# Side-chain swaps in a minibinder against yeast Atg27

The target was the MRH domain of autophagy-related protein 27 (Atg27) from Saccharomyces cerevisiae: LSCEKHDVLKKYQVGKFSSLTSTERDTPPSTTIEKWWINVCEEHTVEPPEDCKKNDMLCGLTDVILPGKDAITTQIIDFDKNIGFNVEETESALTLTLKGATWGANSFDAKLEFQCNDNMKQDELTSHTWADKSIQLTLKGPSGCLK

The starting design was a 73-residue minibinder: KKKKKKRKRYSLKEIIFARLDYLREHGGISDEEFEEKKEEVEEIKDENGLYDFFQKLLKIAFKKSFPPPQKPR

Predicted complex (target, then binder):
């Protein structure tokens, strides 16, 4: 996706950055790690994880690890840049709404909310919320800032 | 120890059974619920169904490695 050709996205710094963020939770006897690779435009400053595709706008990985065993990727959620998305601007955030990711028979939607903070070197995840098959991610950092 | 031999289906089902054992041992589910859920897991034939089942198990509240809630009675 060329953000310079998008009437809204071209106004923001989002095209210069990508990010990889993760959360870990204790799910005894295992440990569960959720990773999110985010890359709205063609440029990426962070390489995608092996299970993600370079053309993903958003890729979510869920790995589960039992002690003494290899991690098993239990879910991969790819949102391809070319499938389409909606963009909304608010006073405080740039928000993208994504559809069309599948894993097995399940279909997923996502919202990416970028809140501007020019003092950060990269976007950092500040919240994530699942509601059924919809994930909302909120990041704070440079991407949501105007050029 | 990683894949020195052909790995037999170390898979989501094994993780699910491990989670069920843990939940039972630490008071997250009863012995009756444990047996019912084991039968349910054995009937699931597709990975998508196993994912949904595992997700549901992750939402069950449980005690950690301590005994079940103590009730003076």
């Amino acid at each position: 996706l060329s953000c310079e050709k998008h009437d809204v996205l071209k106004k923001y710094q989002v095209g210069k950055f990508s990010s990889l963020t993760s959360t870990e939770r204790d799910t005894p006897p295992s440990t569960t790690i959720e990773k999110w690779w985010i890359n709205v435009c063609e440029e990426h400053t962070v390489e995608p994880p092996e299970d993600c595709k370079k053309n993903d706008m958003l890729c979510g990985l869920t790995d589960v690890i039992l002690p003494g065993k290899d991690a098993i990727t239990t879910q991969i959620i790819d949102f391809d840049k070319n499938i389409g998305f909606n963009v909304e601007e608010t006073e405080s955030a740039l928000t993208l709404t994504l559809k069309g990711a599948t894993w097995g028979a399940n279909s997923f939607d996502a919202k990416l909310e970028f809140q501007c903070n020019d003092n950060m070197k990269q976007d950092e995840l500040t919240s994530h919320t699942w509601a059924d098959k919809s994930i909302q991610l909120t990041l704070k950092g440079p991407s949501g800032c105007l050029k | 120890k990683k894949k020195k031999k052909k790995r037999k289906r170390y898979s989501l089902k094994e993780i699910i059974f491990a989670r069920l054992d843990y939940l039972r041992e630490h008071g997250g589910i009863s012995d009756e619920e444990f047996e019912e859920k084991k039968e349910e897991v054995e009937e699931i034939k597709d990975e998508n169904g196993l994912y949904d089942f595992f997700q549901k198990l992750l939402k069950i509240a449980f005690k950690k490695s301590f005994p079940p809630p103590q009730k003076p009675r």

The site lay across the target's strands and neighbouring loops. The binder's first helix and the loop before it covered target P28, P29, V64, L66, K69, I72 and T74. Its third helix reached from target T27 across V64, T74 and Q75 to W103, G104 and N106.

All structures and binding effects here were computed, not measured. Each candidate carried one swap and was compared with the parent, the best design up to that point.

## A18Q

The A18Q variant was predicted to bind far less avidly than the parent. In the first helix, A18 had nestled against target P29 and L66, but with glutamine no reliable pose emerged. A long polar side chain probably could not fit where a methyl group had met two nonpolar residues.

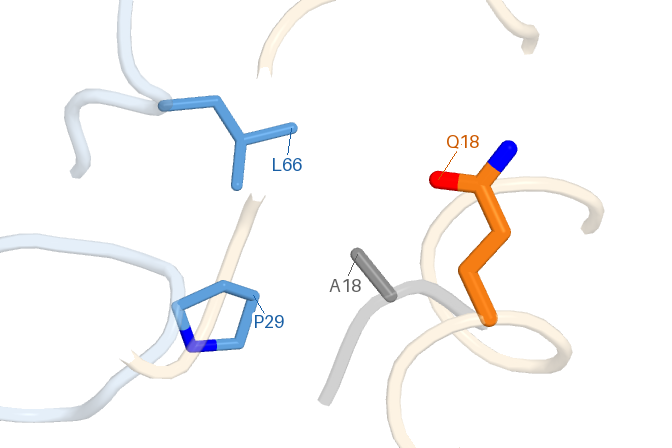
A18Q overlaid on the parent's pose near P29 and L66, with the old side chain gray, the new one orange and target residues blue. Here and below, any dashes link polar atoms that lie close in one sampled model; the text counts only contacts that most of the models share.

## L12M

The modelled L12M complex held together more tightly than the parent's. Leucine and methionine both rested on target T74 from the first helix, and elsewhere binder D52 gained a salt bridge to target K133. The unbranched, flexible methionine may have settled more comfortably on the strand, though its unchanged partner left the reason open. This candidate became the parent.

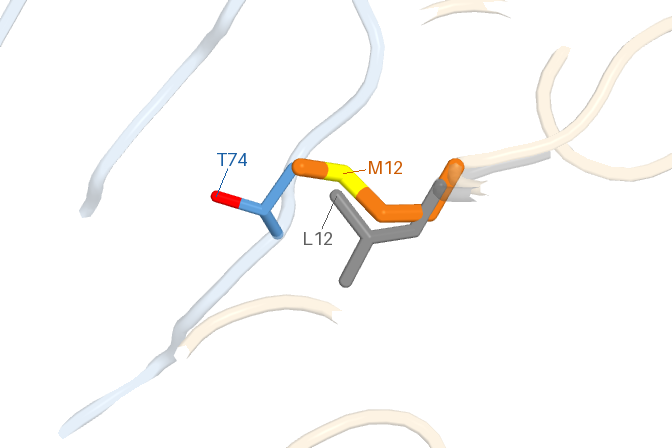
L12M beside target T74.

## L58H

With L58H, predicted binding went down sharply. L58, in the third helix, had leaned on target T27, whereas the histidine candidate could not be placed with confidence. A rigid, polar ring may have suited that spot poorly.

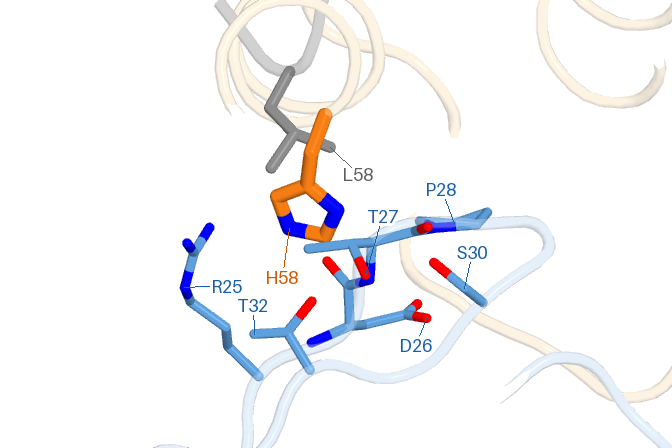
L58H overlaid on the parent's pose, near target R25, D26, T27 and P28.

## F54L

Computed affinity decreased following F54L. The third-helix phenylalanine had covered target V64, but leucine only grazed target T74, and the binder shifted. Binder Y51, D52 and Q55 lost their contacts with target T62, K133 and R25, respectively. The larger ring apparently helped seat the whole helix.

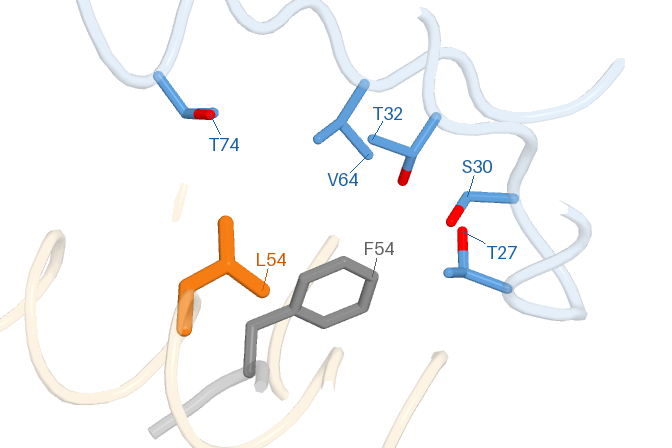
F54L with target T27, V64 and T74.

## Y10L

The Y10L variant was expected to bind less avidly than the parent. From its loop, Y10 had lain against target K69, D70 and I72 and hydrogen-bonded to the D70 backbone. Leucine, shorter and without a polar group, found no lasting partner. Other contacts also lapsed, including that of binder I15 with target L66.

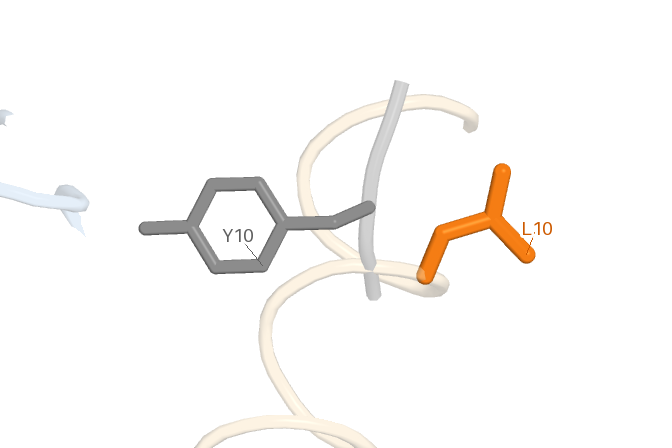
Y10L, with the parent overlaid on the candidate's pose.

## A18Q on the L12M parent

Adding A18Q to the methionine-bearing parent gave a far weaker predicted complex. Once again, alanine's fit against target P29 and L66 gave way to an uncertain pose. M12 did not offset what was probably crowding at position 18.

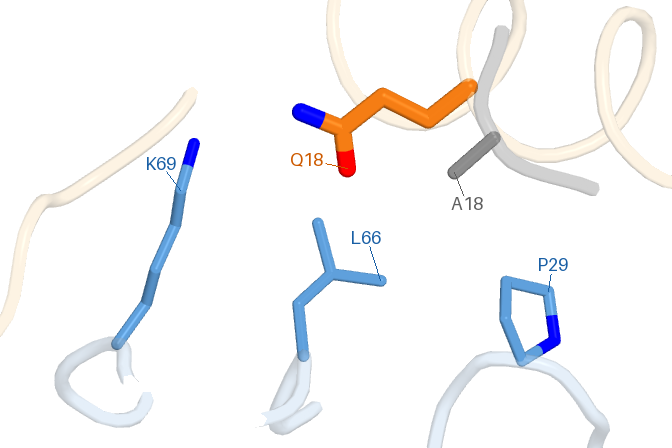
A18Q overlaid on the parent's pose, beside target P29, L66 and K69.

## R19Q

For R19Q, modelled binding fell steeply. R19, in the first helix, had donated a hydrogen bond to the backbone of target P28, and the glutamine candidate had no dependable pose. Glutamine can also donate hydrogen bonds, so arginine's greater reach or its charge may have mattered.

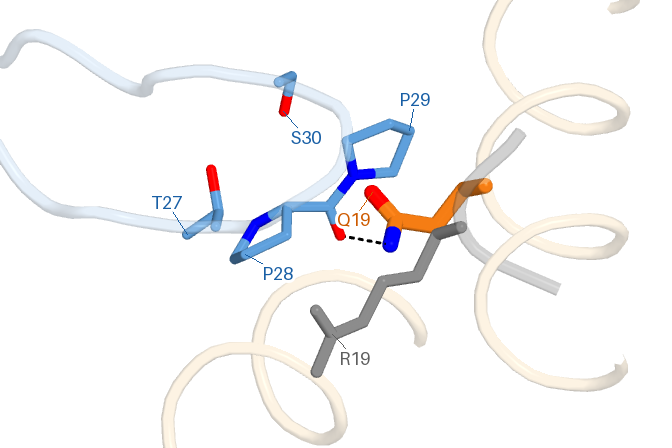
R19Q beside target T27, P28, P29 and S30.

## D52E

Predicted affinity was roughly maintained after D52E. The third-helix aspartate had formed a salt bridge with target K133, while the longer glutamate hydrogen-bonded to target N106 instead. One polar contact seemed to stand in for another, and the parent kept D52.

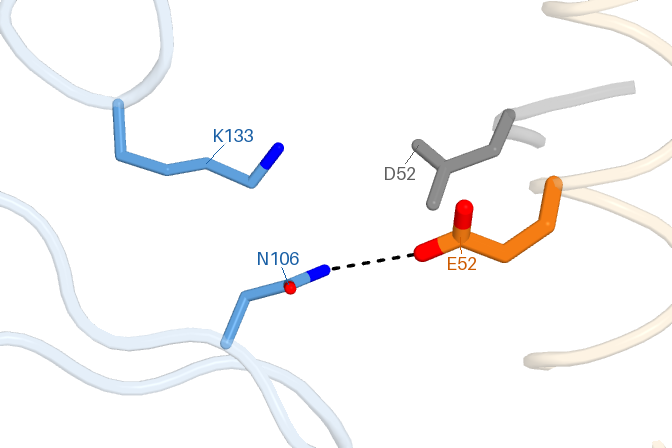
D52E with target N106 and K133.

## R19L

The R19L variant was predicted to bind much less avidly than the parent. Leucine's side chain could not reproduce arginine's hydrogen bond to the target P28 backbone, and no convincing complex was found. Nonpolar bulk appeared to be no substitute, even beside the target's prolines.

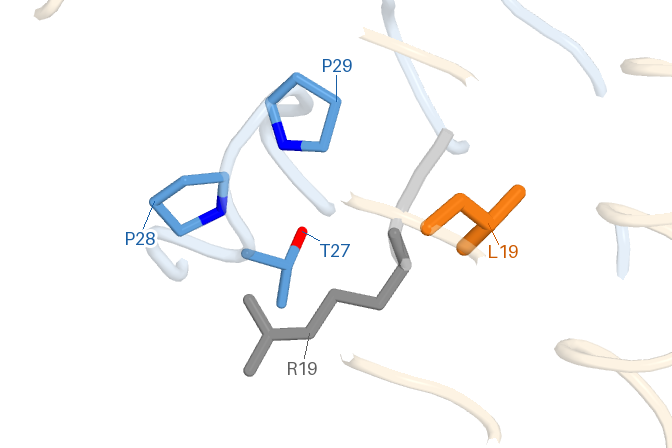
R19L beside target T27, P28 and P29.

## A18H

The computed A18H complex was far less tight than the parent's. With a ring replacing the methyl group that had faced target P29 and L66, the binder's placement became unreliable. As with glutamine, the likely trouble was too much size and polarity for a close, nonpolar contact.

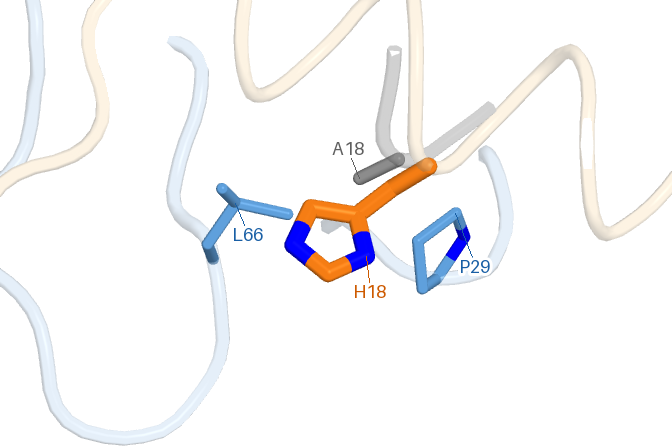
A18H overlaid on the parent's pose, next to target P29 and L66.

## Q55E

With Q55E, predicted binding went up. In the third helix, glutamine's hydrogen bond to target R25 became a salt bridge, and binder Y51 gained a hydrogen bond to the same arginine. Glutamate kept nearly the same shape while adding a complementary charge, which plausibly explained the gain. The parent now carried L12M+Q55E.

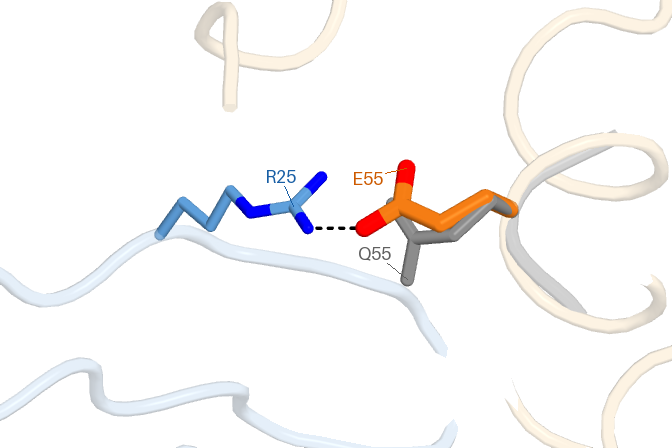
Q55E with target R25.

## R19T

Modelled affinity decreased greatly following R19T. In this parent, R19 both hydrogen-bonded to the target P28 backbone and lay against target P29. Threonine left the pose unresolved. Like glutamine and leucine, it was uncharged and probably too short to do arginine's job.

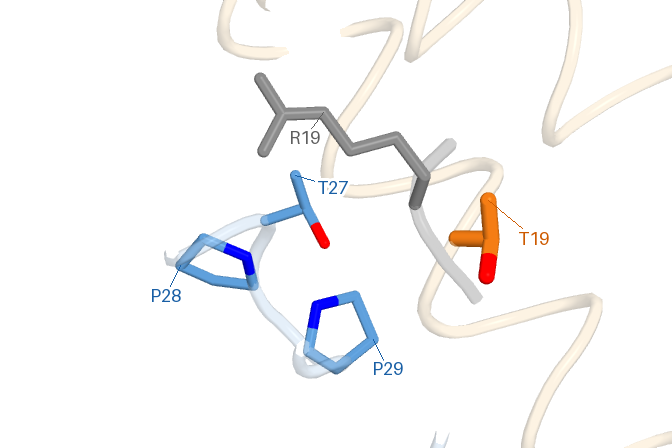
R19T near target T27, P28 and P29.

## N48A

The N48A variant was expected to bind more avidly than the parent. In the third helix, N48 had touched target W103 and G104 and hydrogen-bonded to target N106. Alanine kept only W103, and binder Y10 lost a contact with target L66. However, neighbouring binder E47 now packed against target T74 and hydrogen-bonded to it.

The smaller, helix-friendly residue may have let this part of the helix settle better, outweighing the lost hydrogen bond. The parent became L12M+N48A+Q55E.

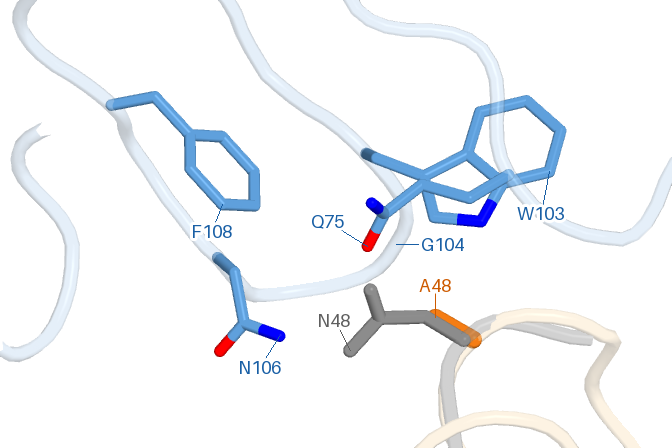
N48A among target Q75, W103, G104 and N106.

## L58Q

The predicted L58Q complex was about as tight as the parent's. Glutamine rested on target T27 as leucine had, while binder F54 also reached T27 and binder D52 paired with target K133. Polarity was therefore tolerated here, suggesting that histidine's earlier difficulty lay in its shape. The parent retained L58.

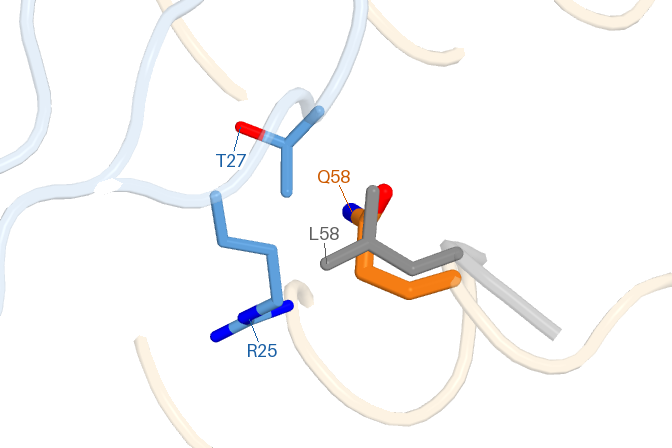
L58Q with target R25 and T27.

## I15T

For I15T, computed binding dropped a long way. From the first helix, I15 had fitted among target V64, L66 and I72, but the threonine candidate had no trustworthy pose. Threonine kept the branching near the backbone, yet it probably underfilled this hydrophobic patch and brought a hydroxyl into it.

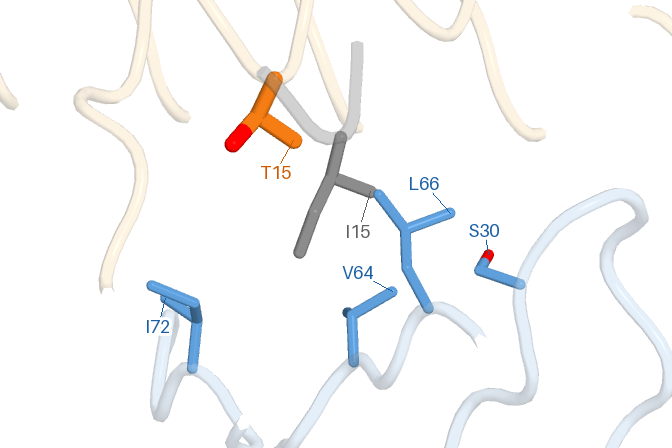
I15T overlaid on the parent's pose, among target V64, L66 and I72.

## Y10F

Predicted affinity decreased after Y10F. Removing only the hydroxyl cost both the hydrogen bond to the target D70 backbone and any steady packing on target K69, D70 and I72. Binder D52 gained its bridge to target K133, but binder M12 left target V64 and binder E47 left target T74. The hydroxyl seemed to be what held the ring in place.

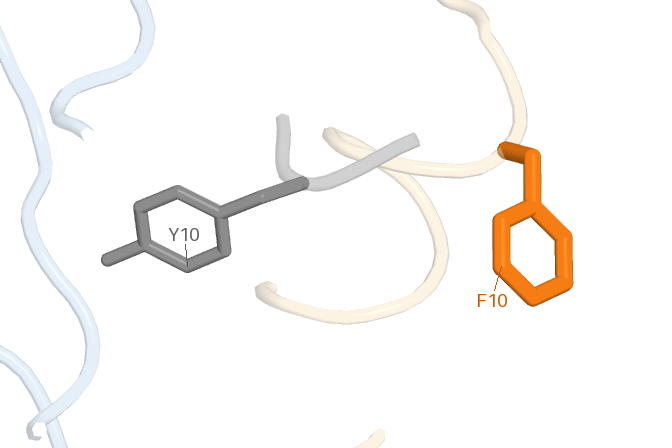
Y10F, with the parent superimposed on the candidate's pose.

## Y22I

The Y22I variant was predicted to bind far less avidly than the parent. Y22, in the first helix, had lain over target P28 and P29, and with isoleucine no credible pose was obtained. Aromatic rings stack well on prolines, and a shorter, branched side chain likely could not supply that flat face.

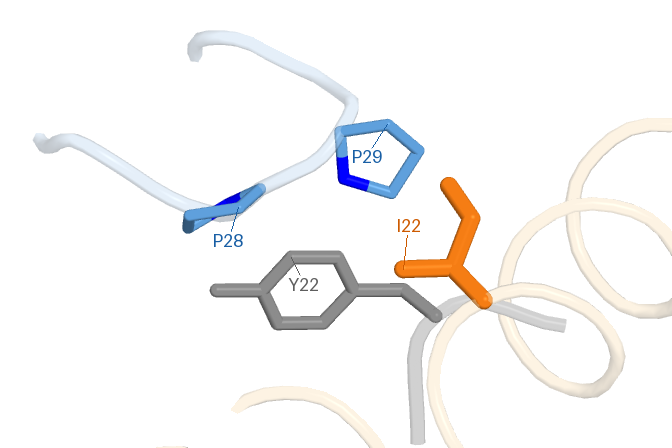
Y22I overlaid on the parent's pose, beside target P28 and P29.

## Y10A

The modelled Y10A complex was less tight than the parent's. Alanine touched target L66 but gave up tyrosine's contacts with target K69, D70 and I72, including the backbone hydrogen bond. Binder R9 moved onto D70 and I72, and binder D52 bridged to target K133. These gains apparently fell short, as binder M12, I15 and E47 each lost a contact.

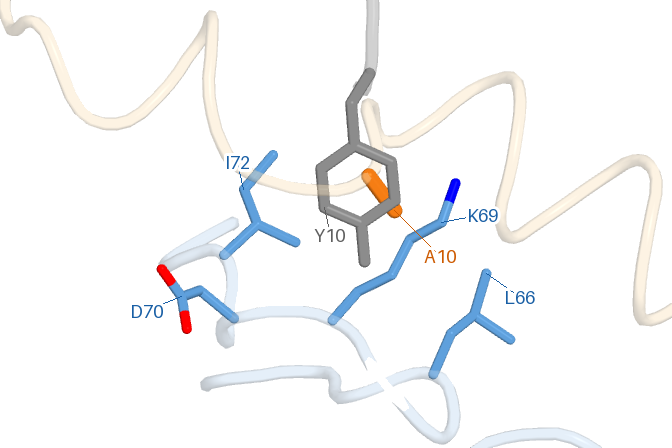
Y10A with target L66, K69, D70 and I72.

## I15L

With I15L, predicted binding went down sharply. Leucine still touched target V64, L66 and I72, but the binder shifted, pulling its M12 off target V64 and its E47 off target T74. The two side chains differ only in where they branch, so this patch seemed to select for shape as well as hydrophobicity.

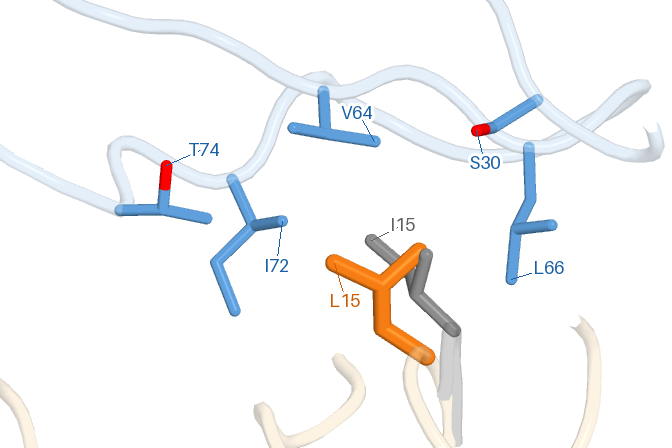
I15L among target V64, L66, I72 and T74.

## The resulting design

The best design was L12M+N48A+Q55E, predicted to bind far better than the starting design and with a confidently modelled interface: KKKKKKRKRYSMKEIIFARLDYLREHGGISDEEFEEKKEEVEEIKDEAGLYDFFEKLLKIAFKKSFPPPQKPR

In this model, binder M12 spanned target V64, I72 and T74. The binder's terminal R73 also formed a salt bridge with target E34 and rested on target W130, although no swap tested that position.

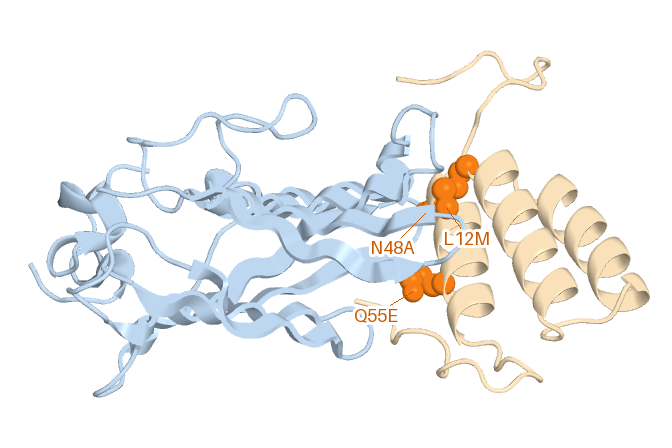
The final complex, with the target pale blue, the binder pale orange and the side chains changed from the start as orange spheres.

## What the predictions favored

The hydrophobic patch at target V64, L66 and I72 favored closely fitted side chains on the binder: isoleucine at 15, methionine at 12 and phenylalanine at 54. Around target P28 and P29, the predictions favored a small alanine at binder position 18, an aromatic ring at 22 and arginine at 19 to reach the backbone. At binder position 10 they favored tyrosine, with its hydrogen bond to the target D70 backbone.

Along the binder's third helix, glutamate at 55 suited target R25, and alanine at 48 suited the surface by target W103. Binder E47 and Y51 added contacts around target T74 but were never varied. There was some freedom at binder position 52, which accepted either acidic residue, and at 58, which accepted leucine or glutamine.

The predictions argued against bulky polar residues at binder position 18, shorter uncharged ones at 19 and histidine at 58. They also disfavored removing the ring at 22 or 54, or the hydroxyl at 10. At position 15, even leucine, isoleucine's own isomer, was a swap to avoid.